# Fitting a Nanobody to an HPr Domain

How does a protein grip a surface where charged side chains and exposed backbone, both comfortable in water, lie among small nonpolar patches? Whatever water it displaces, it must offer something in return. That is the problem at this site on an HPr domain-containing protein from Coriobacteriales.

The target: MVELTHTIKDTLGFHARSVMLVSNECARWKSDMVVAHGSREASADDPIALMGLEAHKGDTISVKISGPDEQDAADFVAHLLRRL

The starting nanobody: EVQLVESGGGVVQPGGSLRLSCAASGFPLRGYRMYWYRQAAGIERELIASINKLGITSYVDSVKGRFTISRDNSENTMYLQMNSLRAEDTGLYYCARAFRGVVEVGGPLGFGSGYWGQGTLVTVSS

The two are predicted to dock like this:
Amino acid sequence: MVELTHTIKDTLGFHARSVMLVSNECARWKSDMVVAHGSREASADDPIALMGLEAHKGDTISVKISGPDEQDAADFVAHLLRRL
Amino acid sequence: EVQLVESGGGVVQPGGSLRLSCAASGFPLRGYRMYWYRQAAGIERELIASINKLGITSYVDSVKGRFTISRDNSENTMYLQMNSLRAEDTGLYYCARAFRGVVEVGGPLGFGSGYWGQGTLVTVSS
Repeated sequence: MVELTHTIKDTLGFHARSVMLVSNECARWKSDMVVAHGSREASADDPIALMGLEAHKGDTISVKISGPDEQDAADFVAHLLRRL
Repeated sequence: EVQLVESGGGVVQPGGSLRLSCAASGFPLRGYRMYWYRQAAGIERELIASINKLGITSYVDSVKGRFTISRDNSENTMYLQMNSLRAEDTGLYYCARAFRGVVEVGGPLGFGSGYWGQGTLVTVSS
């Protein structure tokens, strides 16, 4: 299991377009991915739930990645998160 | 209401084959990551196979090359084709759906599912 953290820089936070991008790109991997904000979490492949985490600019999220390709997926996700 | 019903289990000799079915209702199967788990006596329930919404599959090493997960979205049914069965494959087989929605940390997402069927028994014995 690999865990990443990221502080959101996008002025709109986790908005509809960014959650769809995250959901679609994360679904390309075998690993399960769970995004947490505070005491709440959602699956990365559930864009409506990701918006429901209410993560805004300046908020820190974590992503837990577990599966056979978890290291490669984590490297990709770390790169993807830099756009947020 | 979300329901998952497993079927196709039975008694088979080593080297034999079975195809398990997981009939889903209350949700479109293609929109969710789906799992097969098994539980042998005295062992914790283990994940053995998964298929995500894009059709990308994953298997644990002990079943890789012998088991194939698939789905038929028009029948809203997932399958597990099990070939070259071994005695250690004996157990209850469960299908599961990934939980969707916002939950508290440590909730159902940590185990890959909030929904389970009753299971179907597979016995591999000579």

None of these binders has been made or assayed; all structures and effects on binding are predictions. Numbering runs sequentially along each chain, without an antibody scheme. Each step alters the best design so far within its binding loops, CDR1, CDR2 and CDR3.

## 1. V103G

What happens when V103G removes a CDR3 side chain? The change is predicted to be very harmful. Valine rests against target E41 while their backbones share a hydrogen bond; with glycine, no reliable binding pose emerges. Glycine could make the same bond, so lost packing or added flexibility is the likelier cause.

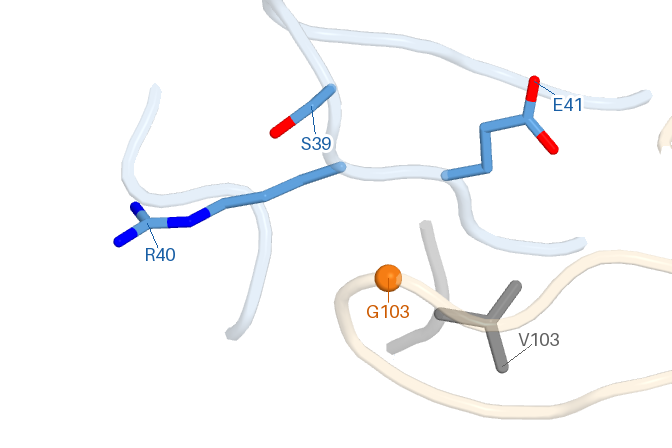
V103G near target S39, R40 and E41, with the old side chain gray, the new orange and target residues blue. Each close-up shows one of several predicted models, with close polar atoms joined by dashes; the text counts only contacts that most of the models share.

## 2. K53Y

Can CDR2 trade a charge for a ring through K53Y? The swap is predicted to be harmless, but brings no gain, so lysine stays. Its hydrogen bond to the backbone of target D45 gives way to tyrosine packing against A27 and D45. Binder R33 gains a salt bridge to target D45 but loses its bond to K30, and binder R100 loses its bridge to target D46. These shifts may roughly cancel.

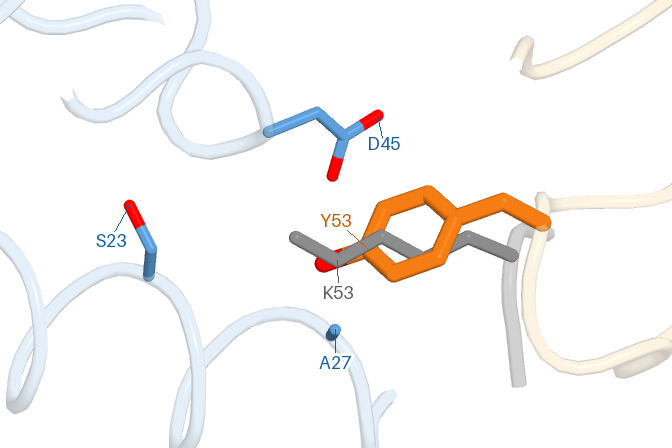
K53Y beside target S23, A27 and D45.

## 3. I56E and S113V

What about I56E in CDR2 with S113V in CDR3? Together they are expected to help, and both carry forward. Glutamate only grazes target R28 and K30, where isoleucine packs, and position 113 has no lasting contact either way.

Elsewhere, binder F99 settles against target V34 and A42, and binder K53 exchanges its hydrogen bond for a salt bridge with target D45. Binder N52 and L54 let go of target A27. The benefit may lie in this rearrangement, though neither change can claim it alone.

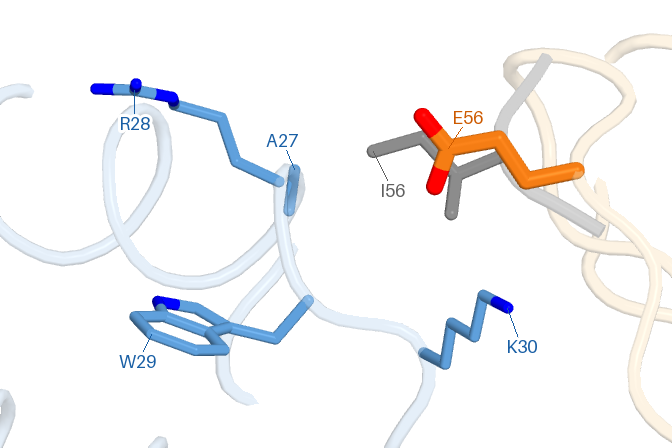
I56E beside target A27, R28, W29 and K30.

## 4. R100L

Can leucine replace arginine in CDR3? R100L is expected to hurt badly. Arginine forms salt bridges with target D45 and D46, bonds to the D45 backbone and lies against D46. The variant cannot be placed with confidence, perhaps because a shorter, nonpolar side chain suits this acidic loop poorly.

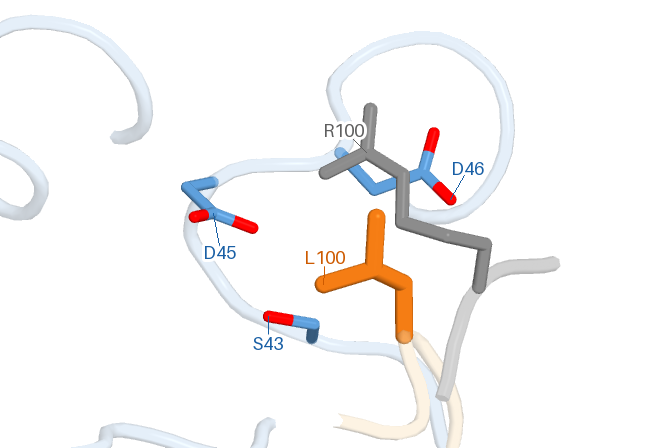
R100L laid onto the earlier pose, near target S43, D45 and D46.

## 5. R100S and V105P

How does CDR3 take R100S with V105P? By the model, it leaves the nanobody far less likely to bind, with no settled pose. Serine lacks arginine's reach toward target D45 and D46. Binder V105 packs along target S39, R40 and E41 and pairs backbones with S39, which proline, lacking an amide hydrogen, may disrupt. Either change could be responsible.

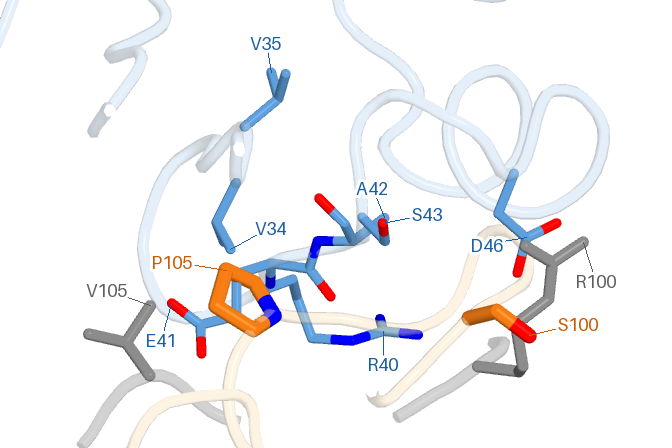
R100S and V105P laid onto the earlier pose, near target R40, E41 and D46.

## 6. Y35M and E104Q

Where do Y35M in CDR1 and E104Q in CDR3 lead? The pair is predicted to be strongly harmful. Tyrosine packs against target D32 and hydrogen-bonds to it; methionine, with no hydroxyl, hardly reaches it. Position 104 only brushes the target before and after. The lost tyrosine bond is a plausible cause, but is not isolated.

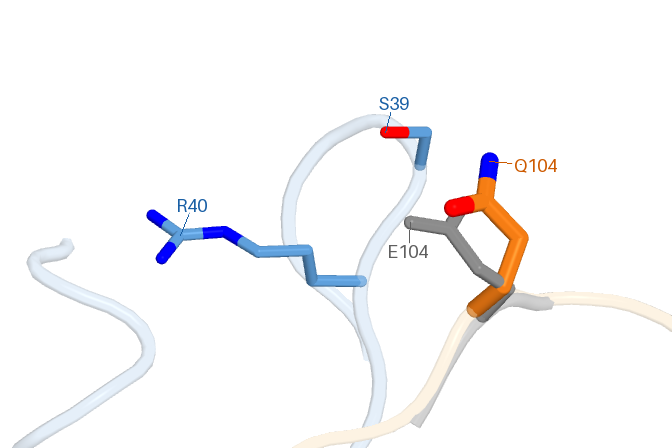
E104Q beside target S39 and R40.

## 7. V105Q and F111N

What if V105Q and F111N make CDR3 more polar? They are expected to hurt severely, and the pose becomes uncertain. In the best design so far, F111 covers target M1, D32, V34, K64 and S66, while binder V105 lies along target S39 to E41. Amides probably replace this packing poorly at one or both positions.

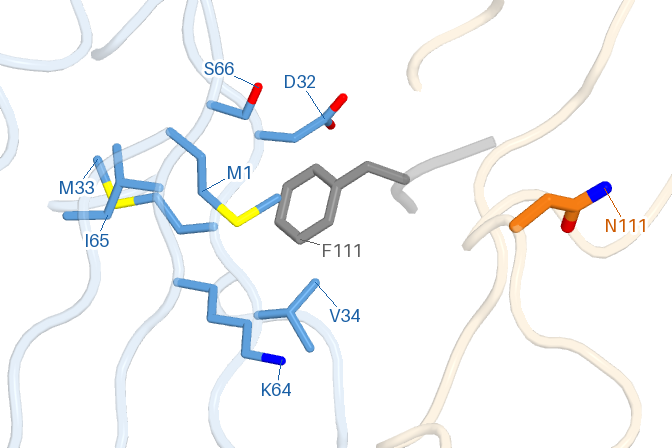
F111N laid onto the earlier pose, near target M1, V34, K64 and S66.

## 8. R33K and F111M

Does like substitute for like, with R33K in CDR1 and F111M in CDR3? This variant is much less likely to bind, by the model, and lacks a dependable pose. Arginine forms a salt bridge with target D32 and bonds to the backbone of W29, K30 and S31. Lysine keeps the charge without the branched array of donors, and methionine stays nonpolar without the flat ring. Either loss may matter.

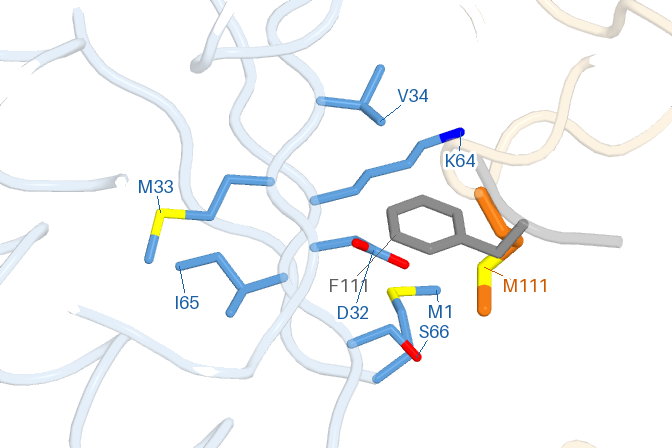
F111M beside target M1, D32, V34, K64 and S66.

## 9. V102M and V105G

What comes of lengthening one CDR3 side chain and removing another? V102M with V105G is predicted to be highly harmful, yielding no convincing complex. Binder V102 nestles against target R40, A49 and G52, where methionine may be crowded. Glycine at 105 gives up the side chain lying along target S39 to E41. Their effects cannot be separated.

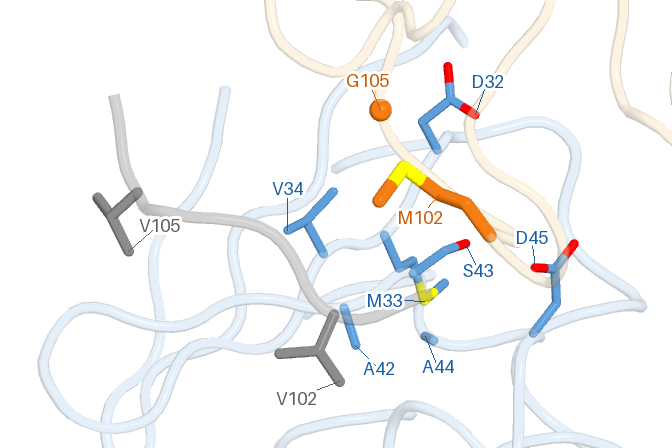
V102M and V105G laid onto the earlier pose, near target V34, A42 and D45.

## 10. K53G

How does CDR2 fare with K53G? The change is expected to hurt greatly. Lysine's salt bridge to target D45 becomes impossible, and no clear pose remains. Since tyrosine is tolerated in step 2, albeit in the starting design, the need may be for a side chain that reaches D45 or steadies the loop, charged or not.

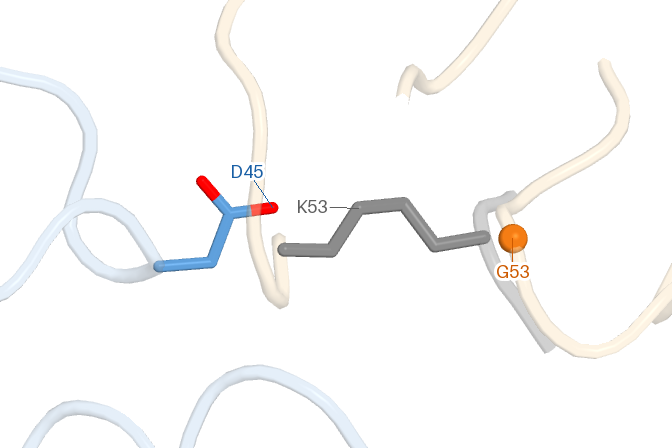
K53G laid onto the earlier pose, near target D45.

## 11. R100Y and V102S

What do the hydroxyls of R100Y and V102S do for CDR3? Binding becomes far less likely, by the model, and the nanobody has no secure placement. Tyrosine cannot match arginine's charge beside target D45 and D46, and serine offers little nonpolar surface to target A49 and G52. Both could contribute.

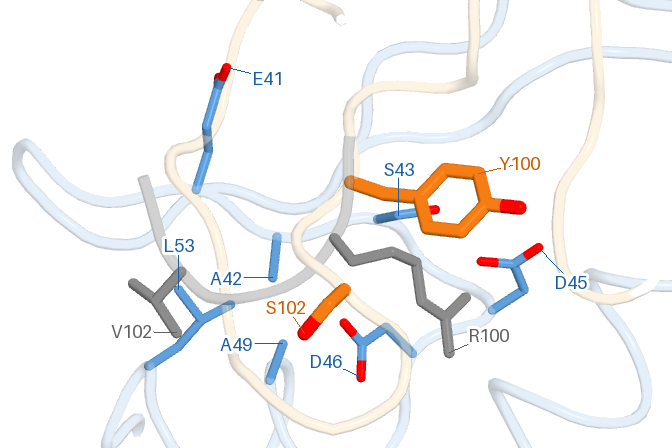
R100Y and V102S laid onto the earlier pose, near target D45, D46 and A49.

## 12. G101R

Would another arginine suit CDR3? G101R is predicted to be very harmful. Glycine hydrogen-bonds through its backbone to target D46, whereas the variant finds no reliable pose despite the complementary charge. Space or backbone shape may count for more here.

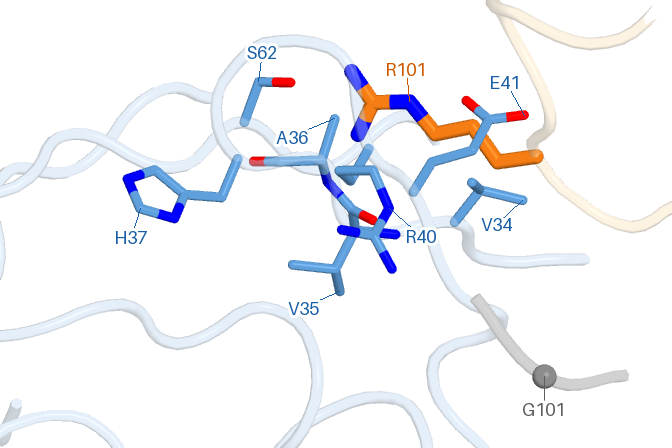
G101R laid onto the earlier pose, near target V34, A36, R40 and E41.

## 13. G101V

And a smaller side chain, with G101V? This too is expected to hurt badly, leaving the pose unresolved. With such different replacements faring alike, the backbone bond to target D46 probably depends on a close approach or turn that glycine permits.

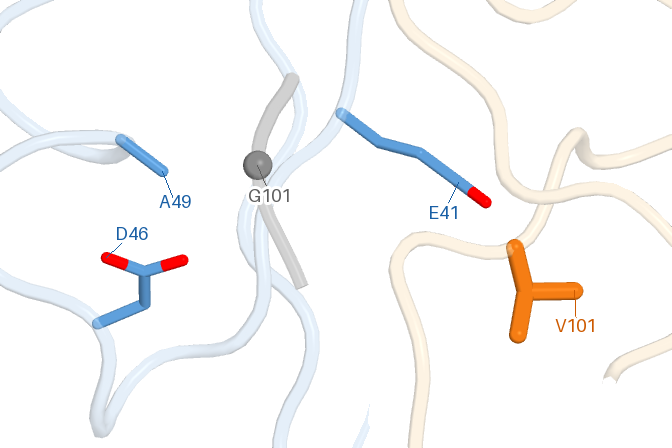
G101V laid onto the earlier pose, near target E41, D46 and A49.

## 14. T57E and F111V

What follows from T57E in CDR2 and F111V in CDR3? The combination is predicted to be severely harmful. Position 57 skims target K30 either way. Valine keeps the packing against target V34 and S66 but gives up M1, D32 and K64, and binder K53 loses its bridge to target D45. Reduced coverage may explain part of the result.

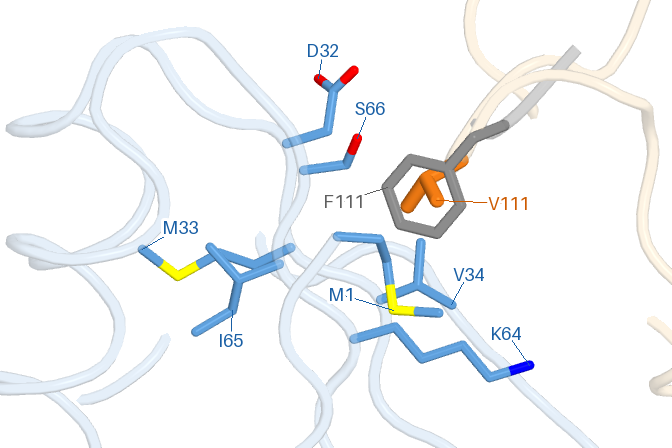
F111V beside target M1, D32, V34, K64 and S66.

## 15. F111Y

How much does a single hydroxyl matter in CDR3? F111Y makes the nanobody far less likely to bind, by the model, with no trustworthy pose. The patch around target V34 may have neither room nor a partner for that group. Such a close fit to phenylalanine would also agree with the asparagine, methionine and valine variants.

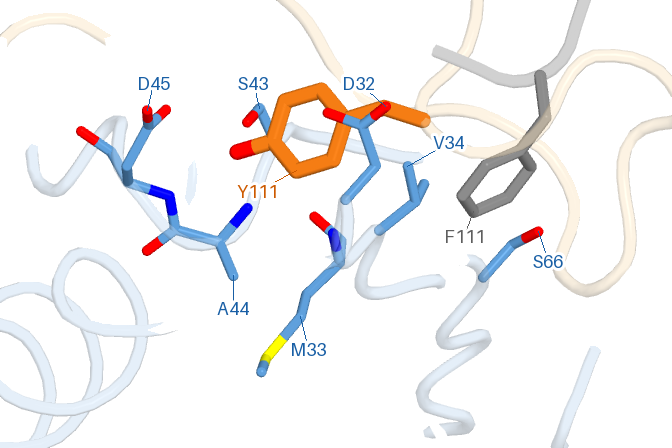
F111Y laid onto the earlier pose, near target D32, V34 and S66.

## 16. L109R

What if L109R adds a charge to CDR3? It is predicted to be helpful, and is kept. Leucine touches target V34, E41 and A42 in the starting design, but by now has no steady contact, and neither does arginine. Binder N52 gains a hydrogen bond to the backbone of target W29. The contacts offer no direct explanation; arginine may simply suit a position facing water.

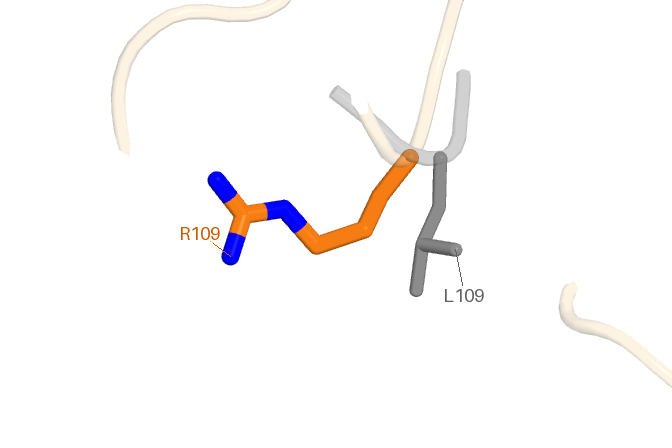
L109R, with no target residue close enough to draw.

## 17. E56I and G107E

How does reversing a CDR2 change with E56I combine with G107E in CDR3? The pair is expected to help, and both stay. Isoleucine again lies against target R28 and K30, which glutamate only grazes, while position 107 makes no lasting contact before or after.

Binder N52 shifts its bond from target W29 to A27. Binder R33 loses its bond to W29, and binder R100 its bridge to target D45. Restored packing may contribute, though neither change is isolated.

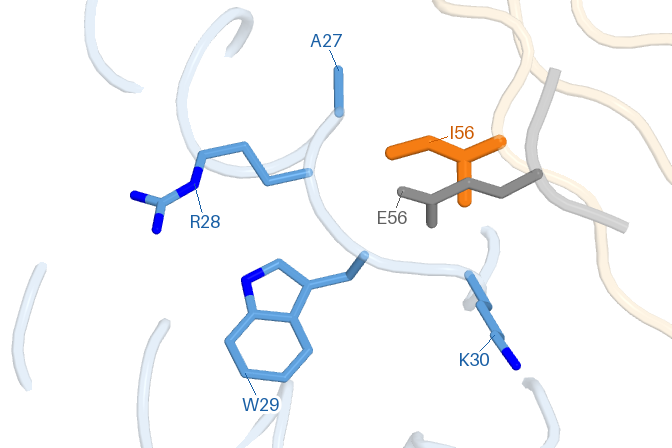
E56I beside target A27, R28, W29 and K30.

## What does this target want?

The best design overall comes from step 17: EVQLVESGGGVVQPGGSLRLSCAASGFPLRGYRMYWYRQAAGIERELIASINKLGITSYVDSVKGRFTISRDNSENTMYLQMNSLRAEDTGLYYCARAFRGVVEVGEPRGFGVGYWGQGTLVTVSS

It differs from the start by G107E, L109R and S113V, none of which steadily touches the target. Even so, it is far more likely to bind, by the model, and its interface is predicted with confidence.

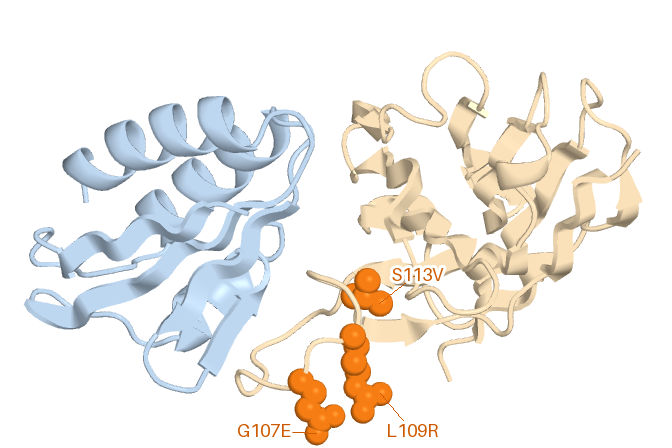
The final complex, with the target pale blue, the binder pale orange and the side chains of G107E, L109R and S113V as orange spheres.

The predictions favor a CDR3 that pairs its backbone with target S39 and E41. Single changes support valine at binder position 103, arginine at 100 and glycine at 101 beside target D46, and phenylalanine at 111 over the patch around target V34. Binder position 53 appears to need a substantial side chain, such as lysine or tyrosine, near target D45.

Paired changes suggest, less firmly, keeping binder R33 and Y35 as hydrogen-bond donors around target D32, and compact valines at 102 and 105. Binder I56 and F99 add packing in the final model. Charge is accommodated at binder positions 107 and 109, outside the steady contacts. The predictions argue against stripping 53 or 103 to glycine, adding a side chain at 101, or replacing R100 or F111, even when the difference is one hydroxyl.